# Mutating a nanobody against an archaeal ArnR1-like protein

The target is an ArnR1-like winged helix-turn-helix domain-containing protein from Archaea.

Target sequence: MMKKTSHTDINSTTGRRNKYEIWAQILDLCSREPSHLSRILQKIRLKTSLCKEYLLFLLERNLLETIEKENDRGISYQTTLRGKEALNEFFNLITKFFTPKKKFSRSSI

Starting nanobody sequence: DVQLQASGGGSVQAGGSLRLSCVASQNGIFYGTAGWYRQVPGSQRERVALIQSENIYYAGSVEGRFTISRDNAKNSIYLQMNNLKPEDSAVYYCRAGLFSTYWGQGTQVTVSS

Structure prediction before any mutation:
């Protein structure tokens, strides 16, 4: 295992996520590659209706966007540049104020 | 459950203008992709204009003459069609892509020479 501790692993083992954590998980997933609704549901483990509410919120604010390719692979969701900035600010806040003081580092995404 | 209602078609002379409207039955439907397509009987449906993300795309045959717009407060998209030509005659369909693909029923545009 060469990956650093992920926010998703911590949340999945410690209890119910708040909406800010869920928003961040969706933005993180869709920043890595465009993702269909089914993949988001599988990875984020939400009921379909609730997932759609989160997606609509992010789309309305231009943090997420839909992508449809000419070959009709269905509708994918991709994190926008504005969404990547929001995600970076979220992790930066966590790193600066809620991480143990063992060392000082700037977060980067 | 989600319905798109297209309207504004009709008959006009070449050089004329028409404005198409499409209203969705539920809020937020046009926060995803939104577009206008057209079809002549016996041919495949052709994309005319598309809003995807913050970009707008037009078919080459209509660029400079047609303008797509979106008004999320009215849950609507529009197609302003200027300098119409007989080859623009078709049934025009609106389309939205959010959680799935939604199509309107179409509105006929007929341009006489």
């Amino acid at each position: 295992m060469m990956k650093k501790t992920s926010h998703t692993d911590i949340n999945s083992t410690t209890g119910r996520r708040n909406k800010y954590e869920i928003w961040a998980q969706i933005l993180d997933l869709c920043s890595r590659e465009p993702s269909h609704l089914s993949r988001i549901l599988q990875k984020i483990r939400l009921k379909t209706s609730l997932c759609k509410e989160y997606l609509l919120f992010l789309l309305e604010r231009n943090l997420l966007e839909t992508i449809e390719k000419e070959n009709d692979r269905g509708i994918s969701y991709q994190t926008t540049l504005r969404g990547k900035e929001a995600l970076n600010e979220f992790f930066n806040l966590i790193t600066k104020f809620f991480t143990p003081k063992k060392k000082f580092s700037r977060s980067s995404i | 459950d989600v319905q798109l209602q297209a309207s504004g078609g009709g008959s006009v002379q070449a050089g004329g203008s028409l404005r198409l409207s499409c209203v969705a039955s539920q809020n937020g439907i046009f926060y995803g992709t939104a577009g206008w397509y057209r079809q002549v009987p016996g041919s495949q449906r052709e994309r005319v204009a598309l809003i995807q993300s913050e970009n707008i795309y037009y078919a080459g045959s209509v660029e400079g003459r047609f303008t797509i717009s979106r008004d999320n407060a009215k849950n609507s998209i529009y197609l302003q069609m200027n300098n119409l030509k007989p080859e623009d005659s078709a049934v025009y369909y609106c389309r939205a892509g959010l959680f799935s693909t939604y199509w309107g029923q179409g509105t006929q545009v007929t341009v006489s020479s």

All structures and binding outcomes here are computed rather than measured.

## CDR1 and CDR2 beside the target strand

The first candidate, Q52L, is predicted to underperform the starting design by a wide margin. The binder's Gln52 only grazes target Thr66, Ile67 and Glu68, yet with leucine the nanobody cannot be placed with confidence. The polar amide may matter, though such light contacts do not explain the loss. Glutamine stays.

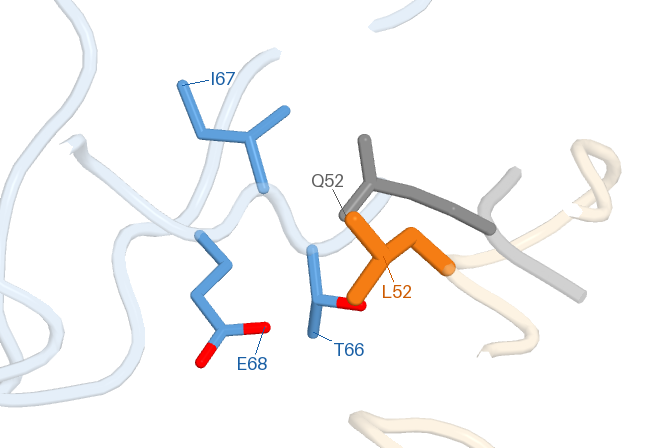
Q52L beside target Thr66, Ile67 and Glu68, with the old side chain gray, the new one orange and target residues blue. Here and below, any dashes link polar atoms that lie close in one sampled model; the text goes by what most predictions agree on, which may be fewer bonds.

In the G32N variant, predicted binding is far weaker than in the starting design. The binder's Gly32 brushes target Thr66, and asparagine leaves no reliable model of the complex. The site may lack room for a side chain, or need glycine's backbone freedom. Glycine is retained.

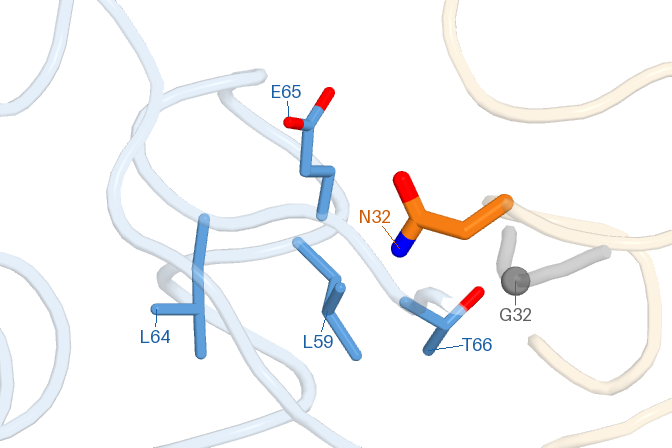
G32N laid onto the earlier design's pose, near target Leu59, Leu64, Glu65 and Thr66.

## CDR3 and the target helix

The L98M mutant looks like a step backward in the predictions and is dropped. Like the binder's Leu98, methionine makes a backbone hydrogen bond to target Tyr77. It adds packing against target Leu56 and Leu59, but binder Tyr31 loses touch with that same Leu56, so the new contact may come at a neighbor's expense.

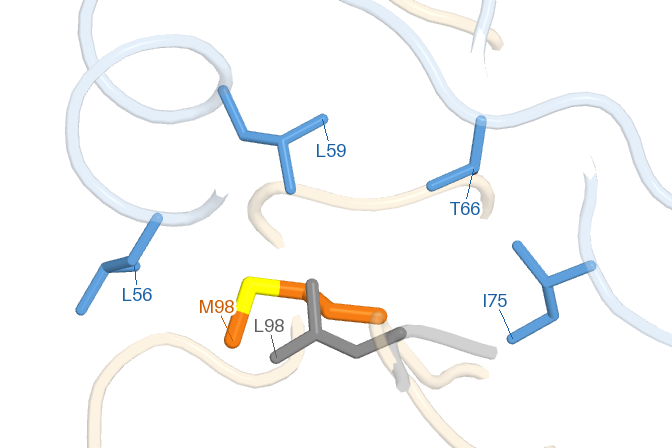
L98M with target Leu56, Leu59, Thr66 and Ile75.

Modelled engagement of the target wanes sharply with F99V. The binder's Phe99 rests against Lys52 and Leu55 of the target helix, whereas the valine variant has no dependable placement. A short, branched side chain probably cannot cover the surface that the ring does. Phenylalanine stays.

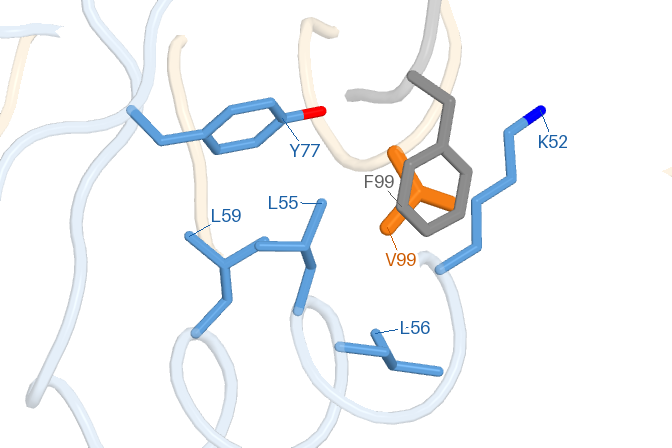
F99V with target Lys52, Leu55, Leu56, Leu59 and Tyr77.

The L98I candidate is predicted to outperform the starting design and becomes the best design so far. Isoleucine preserves the backbone hydrogen bond to target Tyr77 and adds packing against target Leu59, which binder Tyr31 now reaches too. Leucine, methionine and isoleucine are all hydrophobic, so shape is the likely difference: isoleucine branches closer to the backbone.

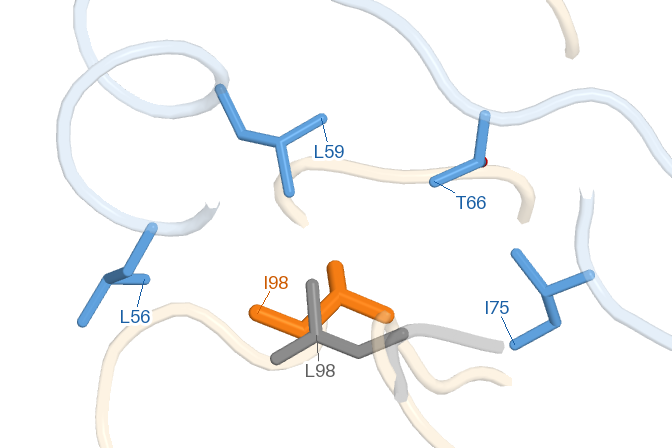
L98I with target Leu56, Leu59, Thr66 and Ile75.

## Around target Glu65 and Thr66

With G97L added, computed binding is stronger than in the best design so far, and the mutation is carried forward alongside L98I. The binder's Gly97 hardly reaches target Ile75. Leucine packs against both Ile75 and Glu68 of the target and makes a backbone hydrogen bond to its Thr66.

Other contacts shift too. Binder Gln52 leaves target Ile67 to pack against target Glu65, replacing binder Ser53 as its hydrogen-bond partner. Binder Ile98 gains target Leu56, while binder Thr33 loses its packing with target Glu68. The benefit may therefore extend beyond the mutated site.

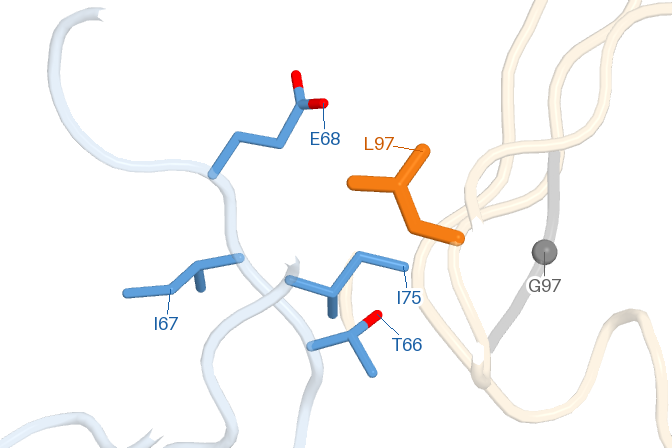
G97L with target Thr66, Ile67, Glu68 and Ile75.

The S53A mutant looks like a wash in the predictions and is not adopted. The binder's Ser53 lies against target Glu65, while alanine lies against target Asn62. Binder Glu54 also gains a salt bridge with target Arg82, without net benefit. The serine hydroxyl appears dispensable in this design.

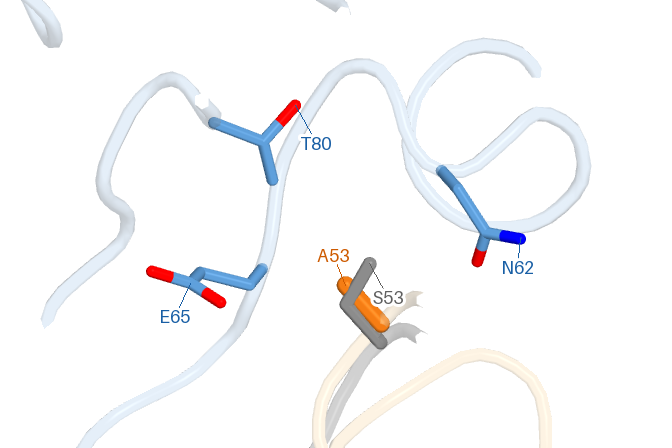
S53A with target Asn62, Glu65 and Thr80.

## Binder positions 31 and 97, facing helix and strand

Predicted engagement falls steeply with Y31I, which is discarded. The binder's Tyr31 packs against target Leu56, Leu59 and Glu60 and hydrogen-bonds to that glutamate. Isoleucine keeps the packing but not the hydrogen bond, and binder Ile98 and Phe99 both lose contact with target Leu56.

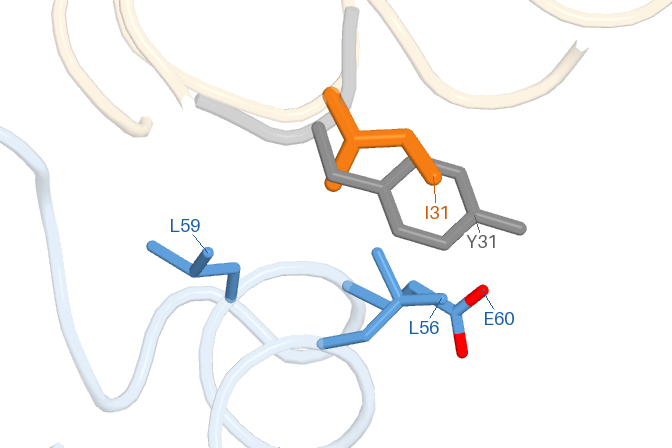
Y31I with target Leu56, Leu59 and Glu60.

The L97A candidate is expected to underperform the best design so far, so leucine stays. Alanine still touches target Ile75 but gives up the packing with target Glu68 and the backbone hydrogen bond to target Thr66. Supporting contacts go as well: binder Thr33 loses its hydrogen bond to that threonine's backbone, and binder Gln52 loses its hold on target Glu65. Leucine's bulk may help seat the neighboring loops.

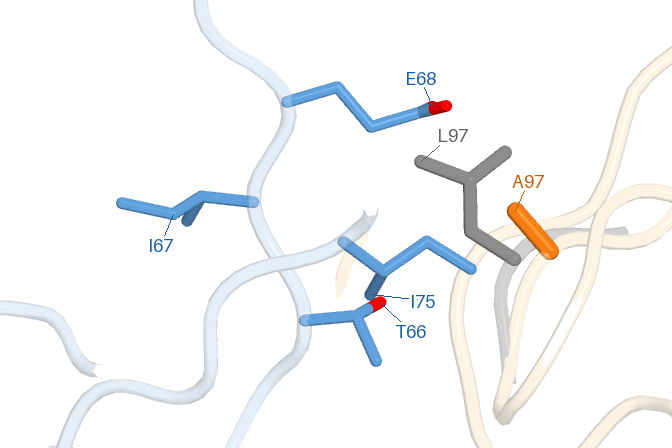
L97A with target Thr66, Ile67, Glu68 and Ile75.

In the Y31A variant, modelled binding is about as strong as in the best design so far, which remains unchanged. Alanine touches target Leu59 and Glu60 but lacks tyrosine's hydrogen bond, and target Leu56 loses contact with binder positions 31, 98 and 99.

Alanine thus shares the losses seen with isoleucine, so those contacts do not explain why Y31I fares so badly. Perhaps branching next to the backbone fits poorly here.

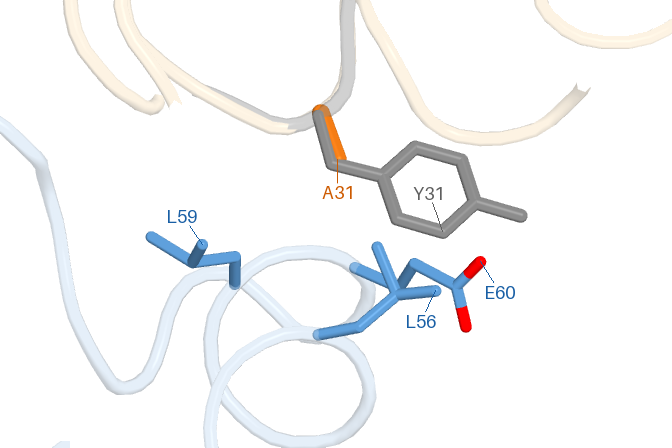
Y31A with target Leu56, Leu59 and Glu60.

The L97R mutant looks like a setback in the predictions and is set aside. Arginine keeps contact with target Ile75, forms a salt bridge with target Glu68 and hydrogen-bonds to the backbone of target Gly74. However, leucine's backbone hydrogen bond to target Thr66 disappears, along with the same supporting contacts from binder Thr33 and Gln52. An attractive charge pair apparently does not repay those losses.

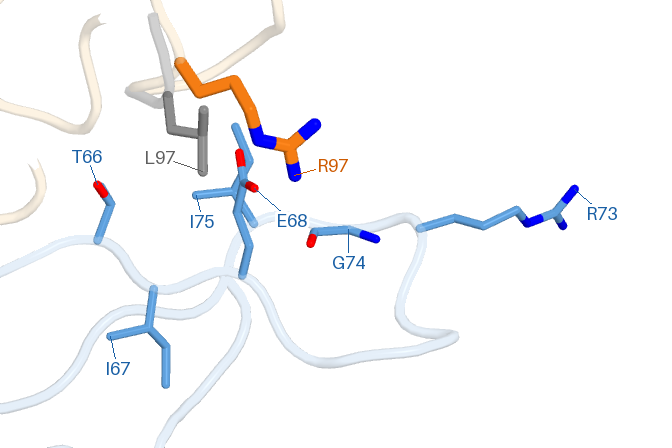
L97R with target Thr66, Glu68, Arg73, Gly74 and Ile75.

Computed engagement drops sharply with L97E, which is rejected. Glutamate packs against target Glu68 and Ile75 as leucine does, but brings two negative charges close together. The backbone hydrogen bond to target Thr66 and the supporting contacts from binder Thr33 and Gln52 are lost again, and repulsion plausibly adds to the cost.

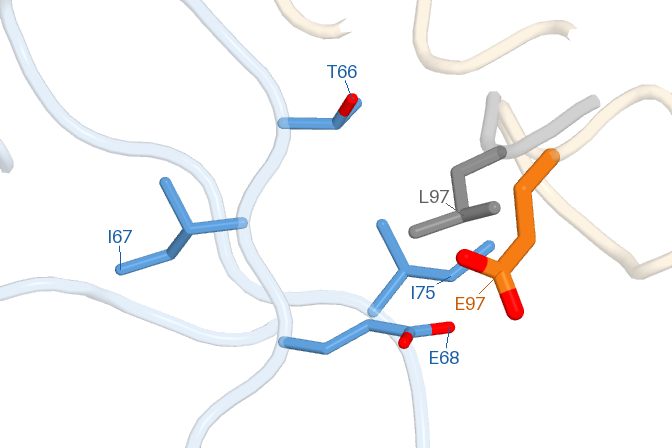
L97E with target Thr66, Ile67, Glu68 and Ile75.

## CDR3 near target Glu68 and Ile75

The S100M candidate is predicted to roughly match the best design so far and is not kept. Serine and methionine at binder position 100 both only skim target Ile75, so the extra hydrophobic surface seems to go unused.

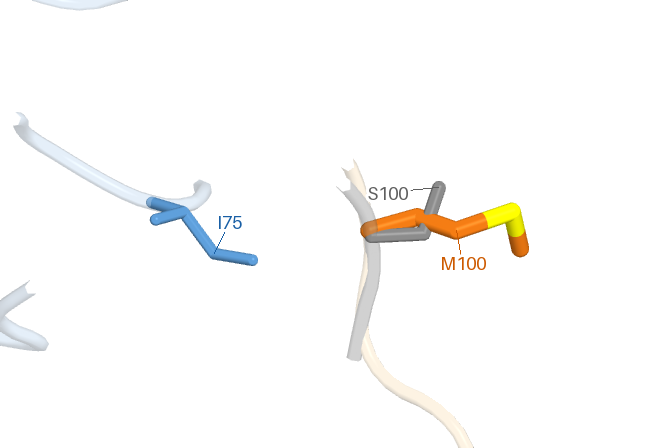
S100M beside target Ile75.

In the R95K variant, expected binding is about as strong as in the best design so far. Lysine preserves the salt bridge from binder Arg95 to target Glu68, and binder Thr101 gains a hydrogen bond to the same glutamate. Either positive side chain appears to serve, and arginine stays.

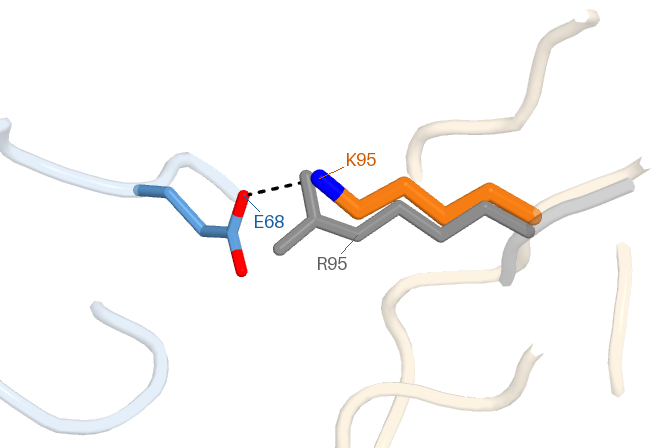
R95K beside target Glu68.

The T101F mutant looks like a draw in the predictions, so threonine remains. The binder's Thr101 makes only glancing contact with target Glu68 and Ile75, while phenylalanine packs against both and against target Gly74. Meanwhile binder Gln52 loses its hydrogen bond to target Glu65, which may cancel the gain.

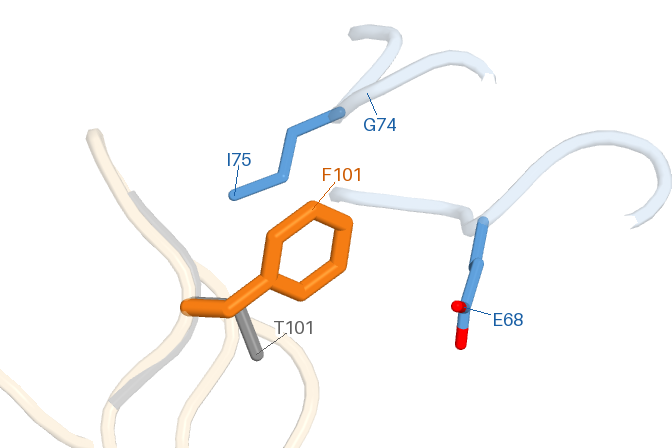
T101F with target Glu68, Gly74 and Ile75.

Modelled engagement weakens greatly with L97Q, and leucine is kept. Glutamine touches target Ile75 but loses the packing with target Glu68, the backbone hydrogen bond to target Thr66 and the supporting contacts from binder Thr33 and Gln52. Since glutamine is neutral, repulsion cannot be the whole story at this position. The contacts do not explain why the drop exceeds alanine's.

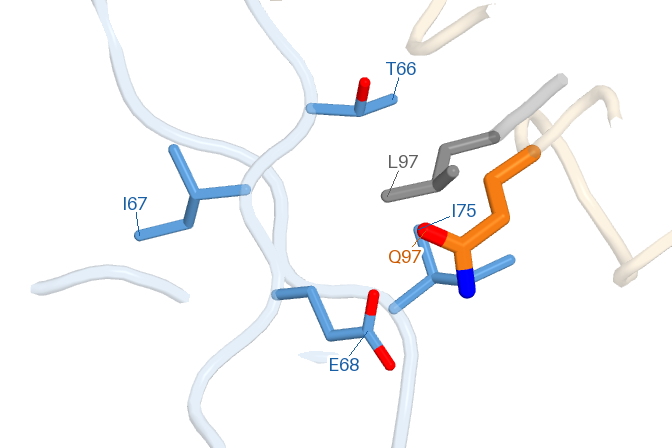
L97Q with target Thr66, Ile67, Glu68 and Ile75.

## The whole interface

The best design overall carries G97L and L98I and is predicted to bind far better than the start, with a confidently modelled interface.

Final sequence: DVQLQASGGGSVQAGGSLRLSCVASQNGIFYGTAGWYRQVPGSQRERVALIQSENIYYAGSVEGRFTISRDNAKNSIYLQMNNLKPEDSAVYYCRALIFSTYWGQGTQVTVSS

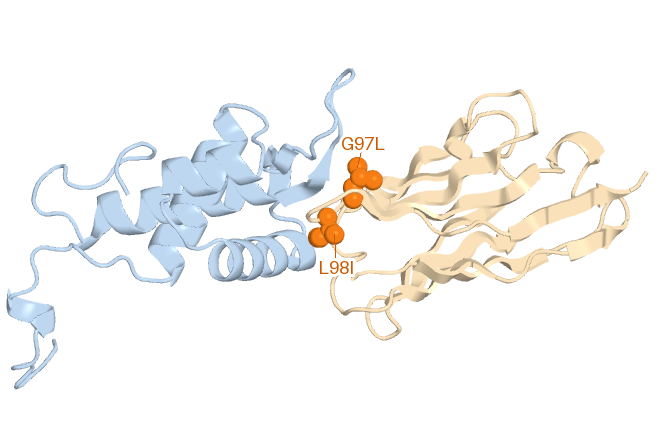
The final complex, with the target pale blue, the binder pale orange and the G97L and L98I side chains as orange spheres.

The predictions favor a hydrophobic stretch of CDR3 with specific shapes. Binder Leu97 covers target Glu68 and Ile75, binder Ile98 meets target Leu56 and Leu59, and the ring of binder Phe99 lies against target Lys52, Leu55 and Leu56. Backbone hydrogen bonds tie this stretch to target Thr66 and Tyr77.

Around it, they favor keeping the binder's Gly32, its Gln52 facing target Glu65, and arginine or lysine at position 95 facing target Glu68. Binder Thr33 hydrogen-bonds to target Thr66, though no alternative is tested. Binder position 31 accepts tyrosine or alanine, and the mutations tried at 53, 100 and 101 make little difference.

The predictions disfavor alanine, arginine and especially glutamate or glutamine at binder position 97, as well as methionine at 98, valine at 99, isoleucine at 31, asparagine at 32 and leucine at 52.